# Shaping a minibinder against a LuxR family regulator

The target is a LuxR family transcriptional regulator from Planctomycetota, and the sequence used here may be a single domain of it.

Target sequence: MLFAADLQVFSETEWADLHRNLGLSRRQAQIVERLLCGRSDKQIAKELEVSVPTVRTHLGRLFMRFGVADRCELILHMFTCFREQCRRFECPRCM

Starting minibinder, 83 residues: SSKKLKKLLDEAKEIIDELKDALKKYKNVENADYIIGLLKKLTKAIKKAIKKGDESALEPFKNKVKLMKDLAKLIIKRAKKSQ

In silico complex, binder last:
């Protein structure tokens, strides 16, 4: 896990469920994990050992897939999806 | 020093106040309560780091505060447009 427990947006199990339910590839999930930590495109590229244009291509594909314009909209979309999943299972964190 | 961490703590608290004010002003501020919850966890973590003099977490905290600030700006902008 890339985050200290106190800084996590999602727990490990919450992330695993969201990753699976959204159908993210392994590379997409690695990028999204770092977005949730507040990392820049440059920081993500460095950590994943790819070029900045490569990160931006993956992000663009994610934006098109989920119908969002940028990384902040992507993250808010994920919060909405997570809250909907929690509501279905009556998760106390969302309620 | 704890000066940089205290500045980040103050910034996080300001974002919470902005989101609370938006909740009073606008009818529907989607995700504001969730982001406030995340910010409260973040402020607790920053306070803990200040108490311990632990500056190793400065960059992760800075990244998170910037993320929360950008998210707060977006949800407030959306709330204004839906009026």
């Amino acid at each position: 896990m890339l985050f200290a427990a106190d800084l996590q947006v999602f727990s490990e199990t919450e992330w695993a469920d969201l990753h699976r339910n959204l159908g993210l590839s392994r590379r997409q999930a690695q990028i999204v994990e770092r977005l949730l930590c507040g990392r820049s495109d440059k920081q993500i590229a460095k950590e994943l050992e790819v070029s900045v244009p490569t990160v931006r291509t993956h992000l663009g594909r994610l934006f098109m897939r989920f119908g969002v314009a940028d990384r902040c909209e992507l993250i808010l979309h994920m919060f909405t999806c997570f809250r909907e999943q929690c509501r279905r299972f009556e998760c106390p964190r969302c309620m | 020093s704890s000066k940089k961490l205290k500045k980040l703590l103050d910034e996080a608290k300001e974002i919470i106040d902005e989101l609370k004010d938006a909740l009073k002003k606008y009818k529907n501020v989607e995700n504001a309560d969730y982001i406030i919850g995340l910010l409260k966890k973040l402020t607790k973590a920053i306070k803990k780091a200040i108490k311990k003099g632990d500056e190793s977490a400065l960059e992760p905290f800075k990244n998170k505060v910037k993320l929360m600030k950008d998210l707060a700006k977006l949800i407030i902008k959306r709330a204004k447009k839906s009026q």

The site is mostly helical. Target Cys72, Ile75, Leu76 and Phe79 form a nonpolar patch bordered by Thr80 and Arg83, and the surface continues across target Leu7, Val9 and Leu36 to Gly38. The binder meets it with helices 2 and 3 and the loop preceding helix 2.

All structures and effects on binding are computational predictions, not measurements. Each round modifies the running best, initially the starting design, and substitutions carry forward only where stated.

## Round 1: Asp70 to Glu

Binder Asp70, in helix 3, only grazes target Cys72. With Glu in its place, the modelled interface deteriorates. Glu70 makes the same marginal contact and new contacts appear elsewhere, so the contacts do not explain the loss.

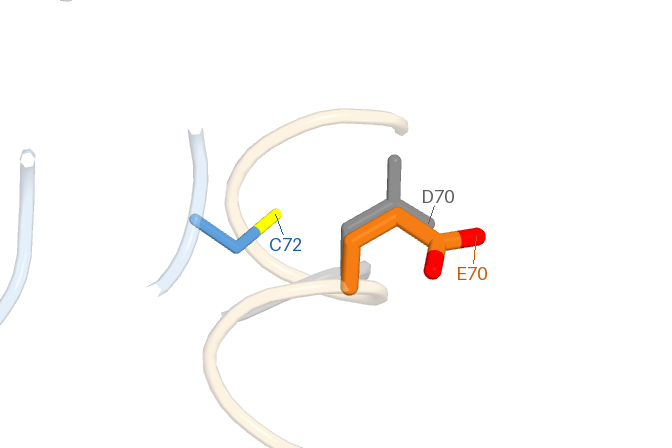
Asp70 (gray) to Glu (orange), with target Cys72 (blue). Dashes in these pictures mark polar contacts in a single prediction; some don't hold up in repeat predictions, and the text doesn't count them.

## Round 2: Lys64 to Tyr

Binder Lys64, in helix 3, hydrogen bonds to the backbone of target Leu7 and Leu36 and rests against Cys37. Tyr is predicted to be tolerated. Its ring lies against target Phe3, Leu7 and Val9, suggesting that nonpolar packing compensates for the lost hydrogen bonds.

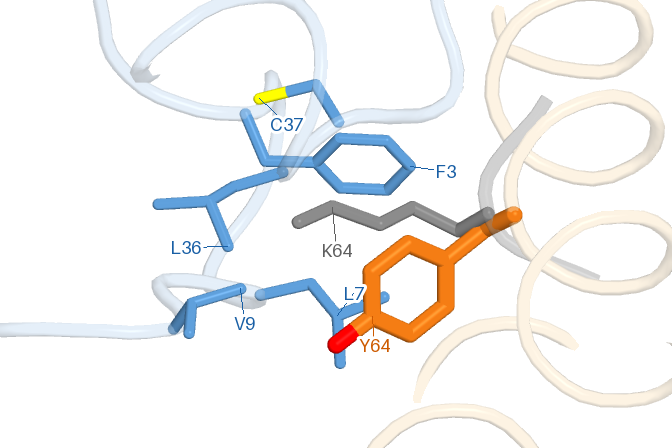
Lys64 to Tyr, with target Phe3, Leu7, Val9, Leu36 and Cys37.

## Round 3: Asn63 to Gly

Binder Asn63, in helix 3, sits against target Gly38. Removing its side chain leaves the prediction essentially unchanged. Gly63 only brushes target Cys37 and Gly38, so the original contact probably contributes little.

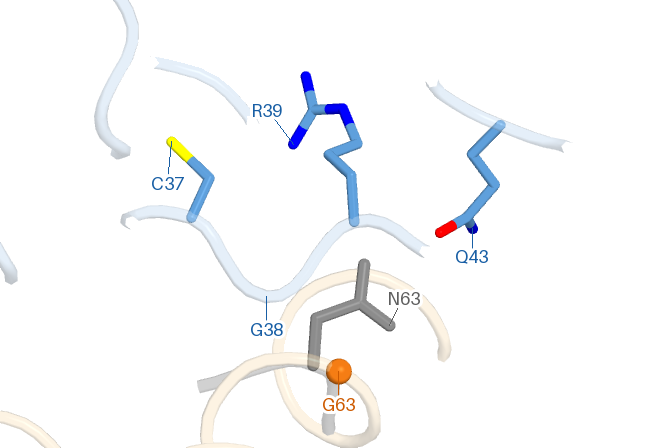
Asn63 to Gly, with target Cys37, Gly38, Arg39 and Gln43.

## Round 4: Leu67 to Lys

Binder Leu67, in helix 3, nestles against target Leu36, Gly38 and Ile75. Lys is predicted to be severely damaging. The model cannot place the binder reliably, so new contacts cannot be assigned. A likely cause is the cost of burying a positive charge against a largely nonpolar surface.

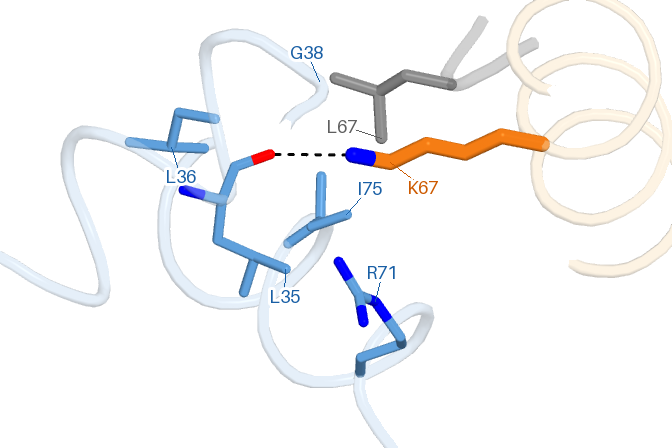
Leu67 to Lys, with target Leu36, Gly38, Arg71 and Ile75.

## Round 5: Asp70 to Gly

This substitution removes the binder side chain that skims target Cys72. The design comes out level in the prediction. Gly70 remains at the margin of the interface, which suggests that the carboxylate is dispensable.

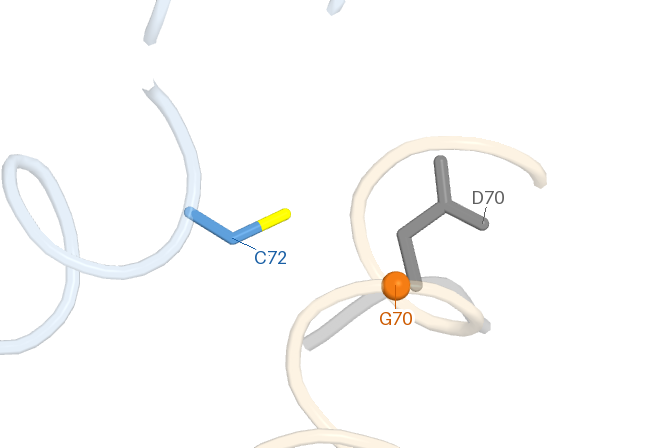
Asp70 to Gly, with target Cys72.

## Round 6: Asp33 to Glu

Binder Asp33, in helix 2, forms a salt bridge with target Arg83. Lengthening it to Glu is expected neither to help nor to hurt. Glu33 finds no lasting partner on the target, so the bridge seems to be worth little, as is common for ion pairs exposed to water.

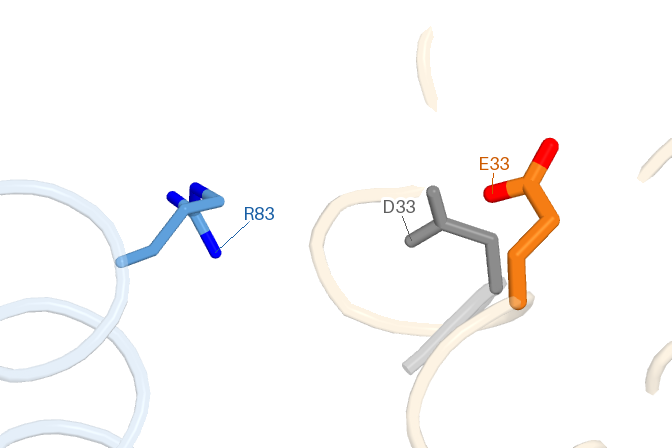
Asp33 to Glu, with target Arg83.

## Round 7: Asn63 to Asp

Here the binder amide next to target Gly38 becomes a carboxylate. Predicted binding stays about the same. Asp63 keeps that contact and adds a hydrogen bond to target Gln43, which may merely replace a bond to water.

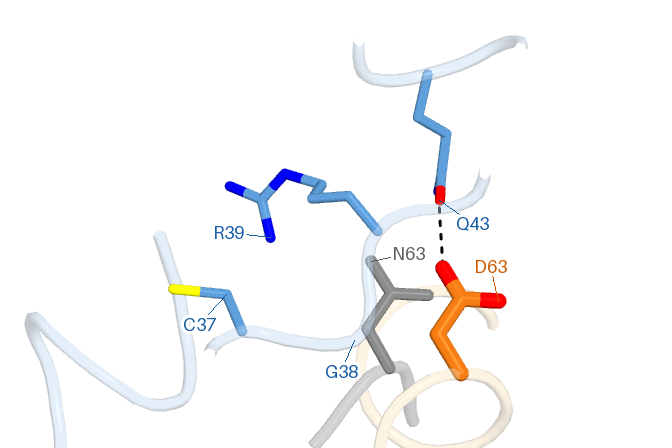
Asn63 to Asp, with target Cys37, Gly38, Arg39 and Gln43.

## Round 8: Arg78 to Phe

Binder Arg78, late in helix 3, lightly touches target Glu73 and Leu76. The Phe variant comes out behind in the prediction. Its ring packs more closely against both residues, but replacing a positive charge with a nonpolar group beside a carboxylate may cost more than the packing returns.

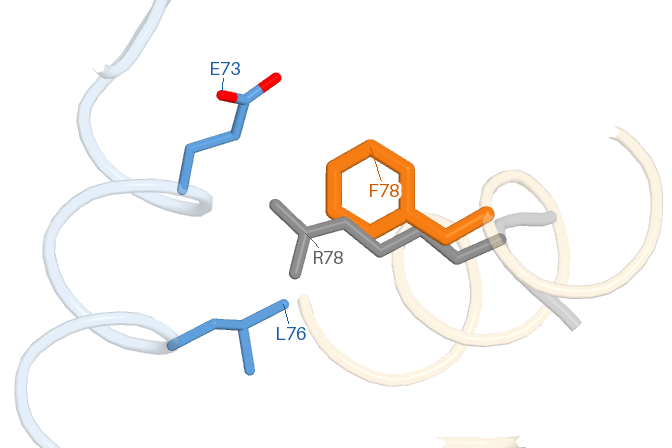
Arg78 to Phe, with target Glu73 and Leu76.

## Round 9: Leu42 to Val and Leu71 to Met

Binder Leu42, in helix 2, grazes target Leu7, while binder Leu71, in helix 3, covers target Cys72, Ile75, Leu76 and Phe79. With both substitutions, predicted binding is weaker. Val42 and Met71 keep the same partners, but binder Leu67 loses contact with target Leu36 and Gly38. The helices may sit differently, and either substitution could be responsible.

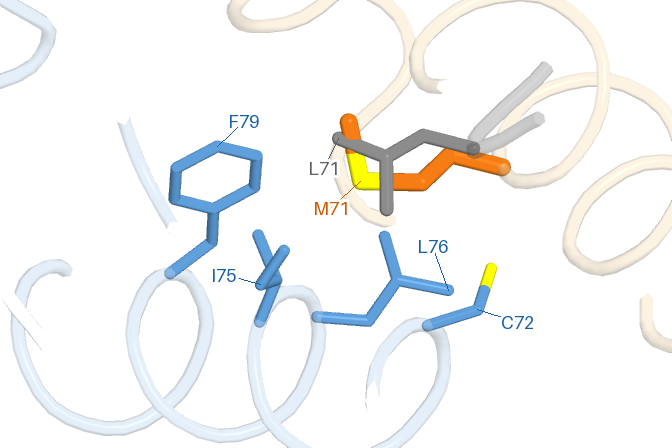
Leu71 to Met, with target Cys72, Ile75, Leu76 and Phe79.

## Round 10: Leu42 to Ile and Glu59 to Arg

Binder Leu42 has only a glancing contact with target Leu7, as does binder Glu59, in helix 3, with target Gln43. The pair of substitutions is predicted to be tolerated. Ile42 makes no consistent contact and Arg59 just reaches target Gln43, so both positions appear peripheral.

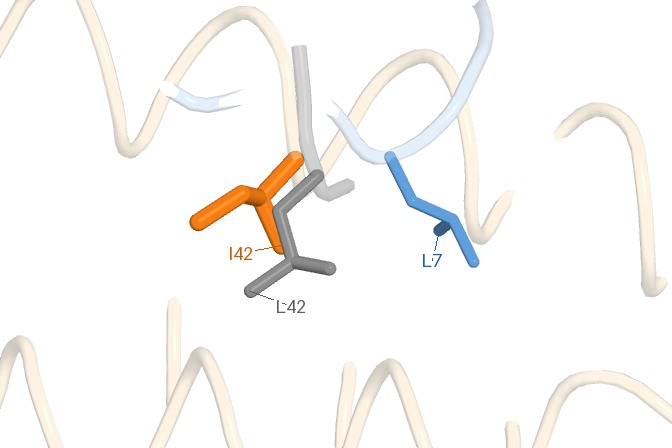
Leu42 to Ile, with target Leu7.

## Round 11: Phe61 to Leu and Arg78 to Val

In helix 3, binder Phe61 leans on target Leu7, and binder Arg78 skims target Glu73 and Leu76. The modelled interface deteriorates sharply. Neither smaller residue maintains contact with the target. Lost aromatic packing, lost charge and the low helix propensity of Val are all plausible causes that this round cannot separate.

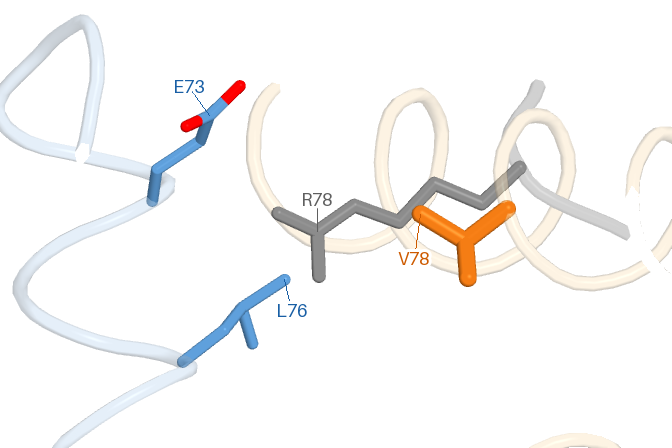
Arg78 to Val, with target Glu73 and Leu76.

## Round 12: Asn63 to Gln

The binder amide beside target Gly38 is extended by one carbon. The variant draws level with the running best in the prediction. Gln63 retains the contact and hydrogen bonds to target Arg39 and Gln43, again suggesting that polar bonds from this position bring little net benefit.

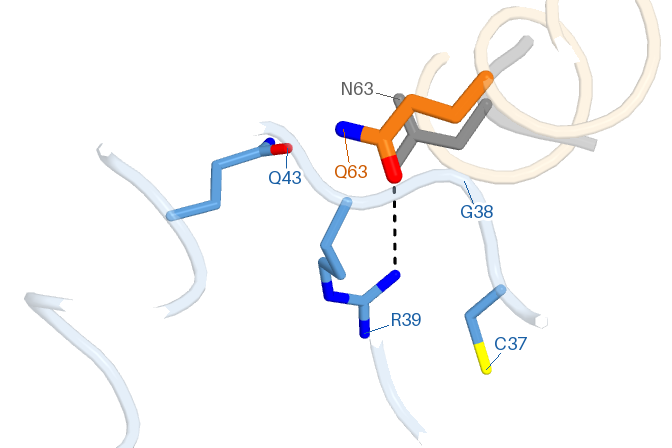
Asn63 to Gln, with target Cys37, Gly38, Arg39 and Gln43.

## Round 13: Pro60 to Asp

Binder Pro60, in helix 3, has no persistent contact with the target. With Asp, the modelled interface improves, and this design becomes the running best. Asp60 only brushes target Ala4, but binder Phe61 now meets that residue and binder Leu38 reaches target Leu7, while some other contacts lapse. Proline constrains the backbone and lacks an amide hydrogen, so its removal may let the helix settle better.

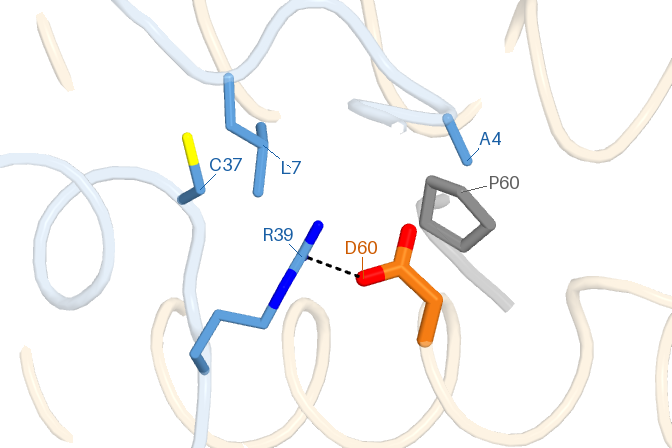
Pro60 to Asp, with target Ala4, Leu7, Cys37 and Arg39.

## Round 14: Ile35 to Leu and Leu67 to Gln

Binder Ile35, in helix 2, contacts target Phe79, and binder Leu67 now rests on target Ile75. Together, the substitutions leave predicted binding about the same. Leu35 loses its contact, whereas Gln67 stays against target Ile75 and hydrogen bonds to target Arg71. Position 67 apparently accepts a neutral polar group, pointing to charge as the problem with Lys.

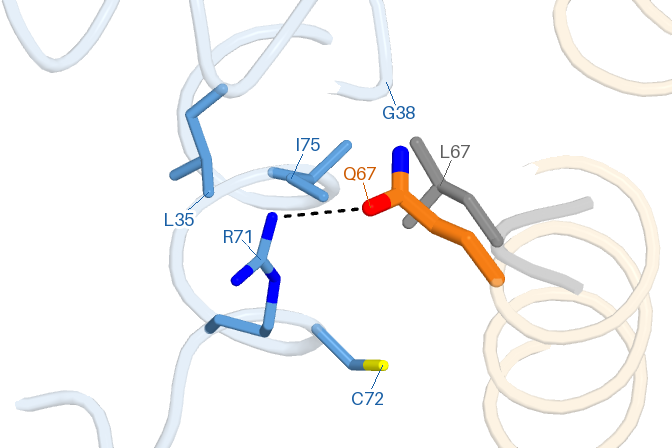
Leu67 to Gln, with target Gly38, Arg71, Cys72 and Ile75.

## Round 15: Tyr34 to Phe

In the running best, binder Tyr34 of helix 2 lies against target Val9, Phe79 and Arg83. Removing its hydroxyl is predicted to be advantageous, and Phe34 is carried forward. The ring contacts target Val9, Phe79 and Phe82, and binder Leu38 also reaches target Phe79, although the salt bridge from binder Asp33 is lost. A wholly nonpolar ring probably suits these hydrophobic neighbours better.

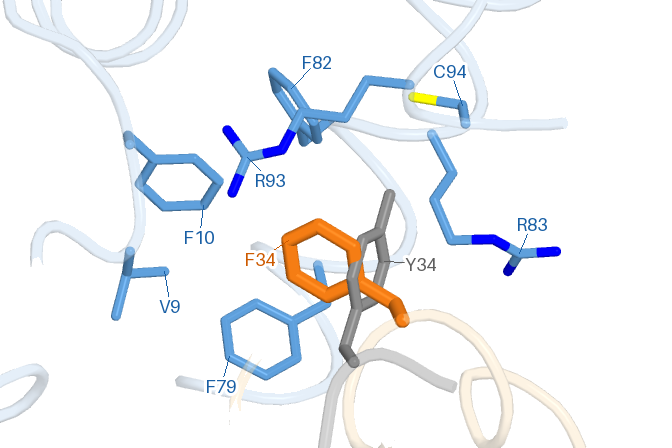
Tyr34 to Phe, with target Val9, Phe79, Phe82 and Arg83.

## Round 16: Phe34 to Leu and Ile35 to Thr

Binder Phe34 spans target Val9, Phe79 and Phe82, and binder Ile35 also meets target Phe79. The double substitution is expected to hurt. Leu34 reaches only target Phe79, which Thr35 scarcely touches. Reduced nonpolar coverage is the likely reason, though neither substitution is tested alone.

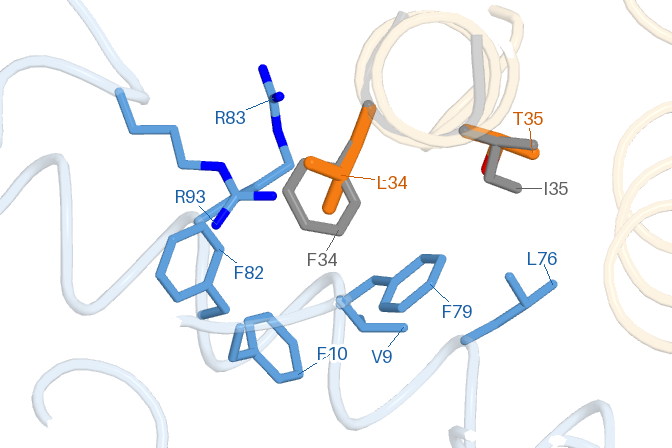
Phe34 to Leu and Ile35 to Thr, with target Val9, Leu76, Phe79 and Phe82.

## Round 17: Asn31 to Phe and Lys64 to Arg

Binder Asn31, in the loop, hydrogen bonds to target Thr80 and Arg83, while binder Lys64 now touches target Phe3 and Cys37. The variant comes out ahead in the prediction and becomes the running best. Phe31 spreads across target Phe79, Thr80, Arg83 and Met95. Arg64 stays against target Phe3 and hydrogen bonds to the backbone of target Leu7, and binder Glu30 gains a salt bridge with target Arg83. Both broader packing and new polar bonds may contribute, so the credit belongs to the pair.

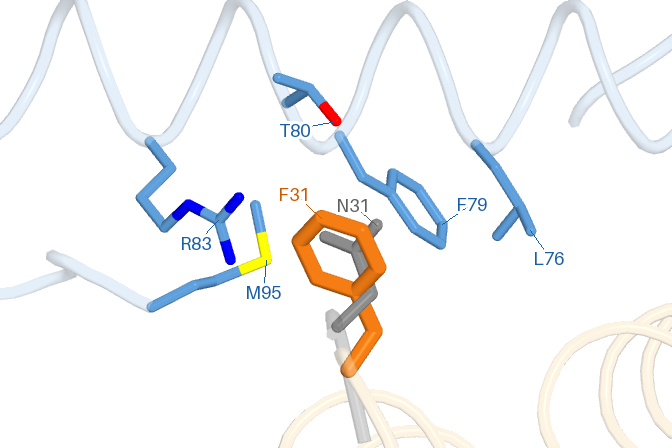
Asn31 to Phe, with target Phe79, Thr80, Arg83 and Met95.

## Round 18: Phe34 to Glu and Arg64 to Met

Binder Phe34 now contacts target Val9, Phe79, Arg93 and Met95, while binder Arg64 engages target Phe3 and the Leu7 backbone. Predicted binding is weaker with the two replacements. Glu34 forms a salt bridge with target Arg83, and Met64 lies against target Cys37. These contacts probably fail to repay the combined loss of aromatic packing and a backbone hydrogen bond.

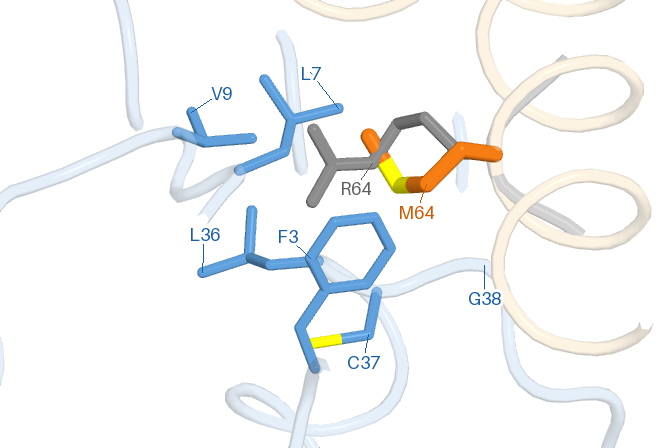
Arg64 to Met, with target Phe3, Leu7, Leu36 and Cys37.

## The resulting design

The overall best is the design from round 17, carrying Asn31 to Phe, Tyr34 to Phe, Pro60 to Asp and Lys64 to Arg. It comes out far ahead of the start in the prediction, with a confidently modelled interface. In this complex, binder Asp60 touches target Phe3 and forms a salt bridge with target Arg39.

Final sequence: SSKKLKKLLDEAKEIIDELKDALKKYKNVEFADFIIGLLKKLTKAIKKAIKKGDESALEDFKNRVKLMKDLAKLIIKRAKKSQ

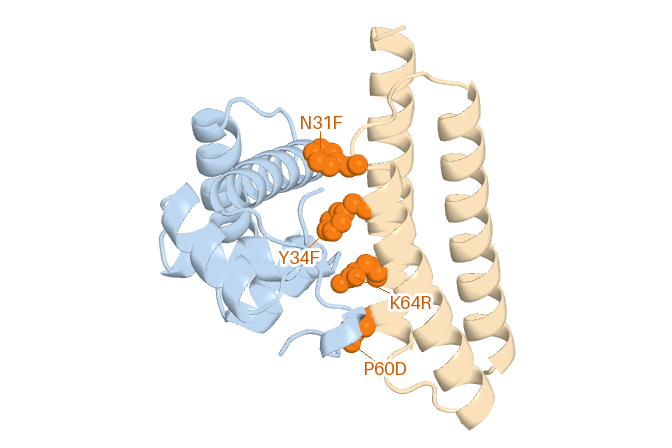
The final complex, with the target in pale blue, the binder in pale orange and side chains that differ from the start as orange spheres.

## What this target wants from a binder

The predictions favor broad nonpolar coverage of the target helix from Cys72 to Phe79, supplied by binder Leu67, Leu71, Leu74 and Ile75, although the last two are never varied. Around target Phe79 and Val9, they favor Phe at binder position 34, supported by aliphatic residues at 35 and 38. Binder Phe31 and Arg64 are favored as a pair, one adding aromatic packing and the other bonding to the target backbone, and Asp is preferred to Pro at 60.

Binder position 63 is permissive, and extra hydrogen bonds there bring no predicted gain. The predictions argue against Lys at 67, Glu at 70 and Phe at 78. Paired substitutions also counsel against giving up the ring at 34, shrinking Phe61 and Arg78 together, or combining Val42 with Met71.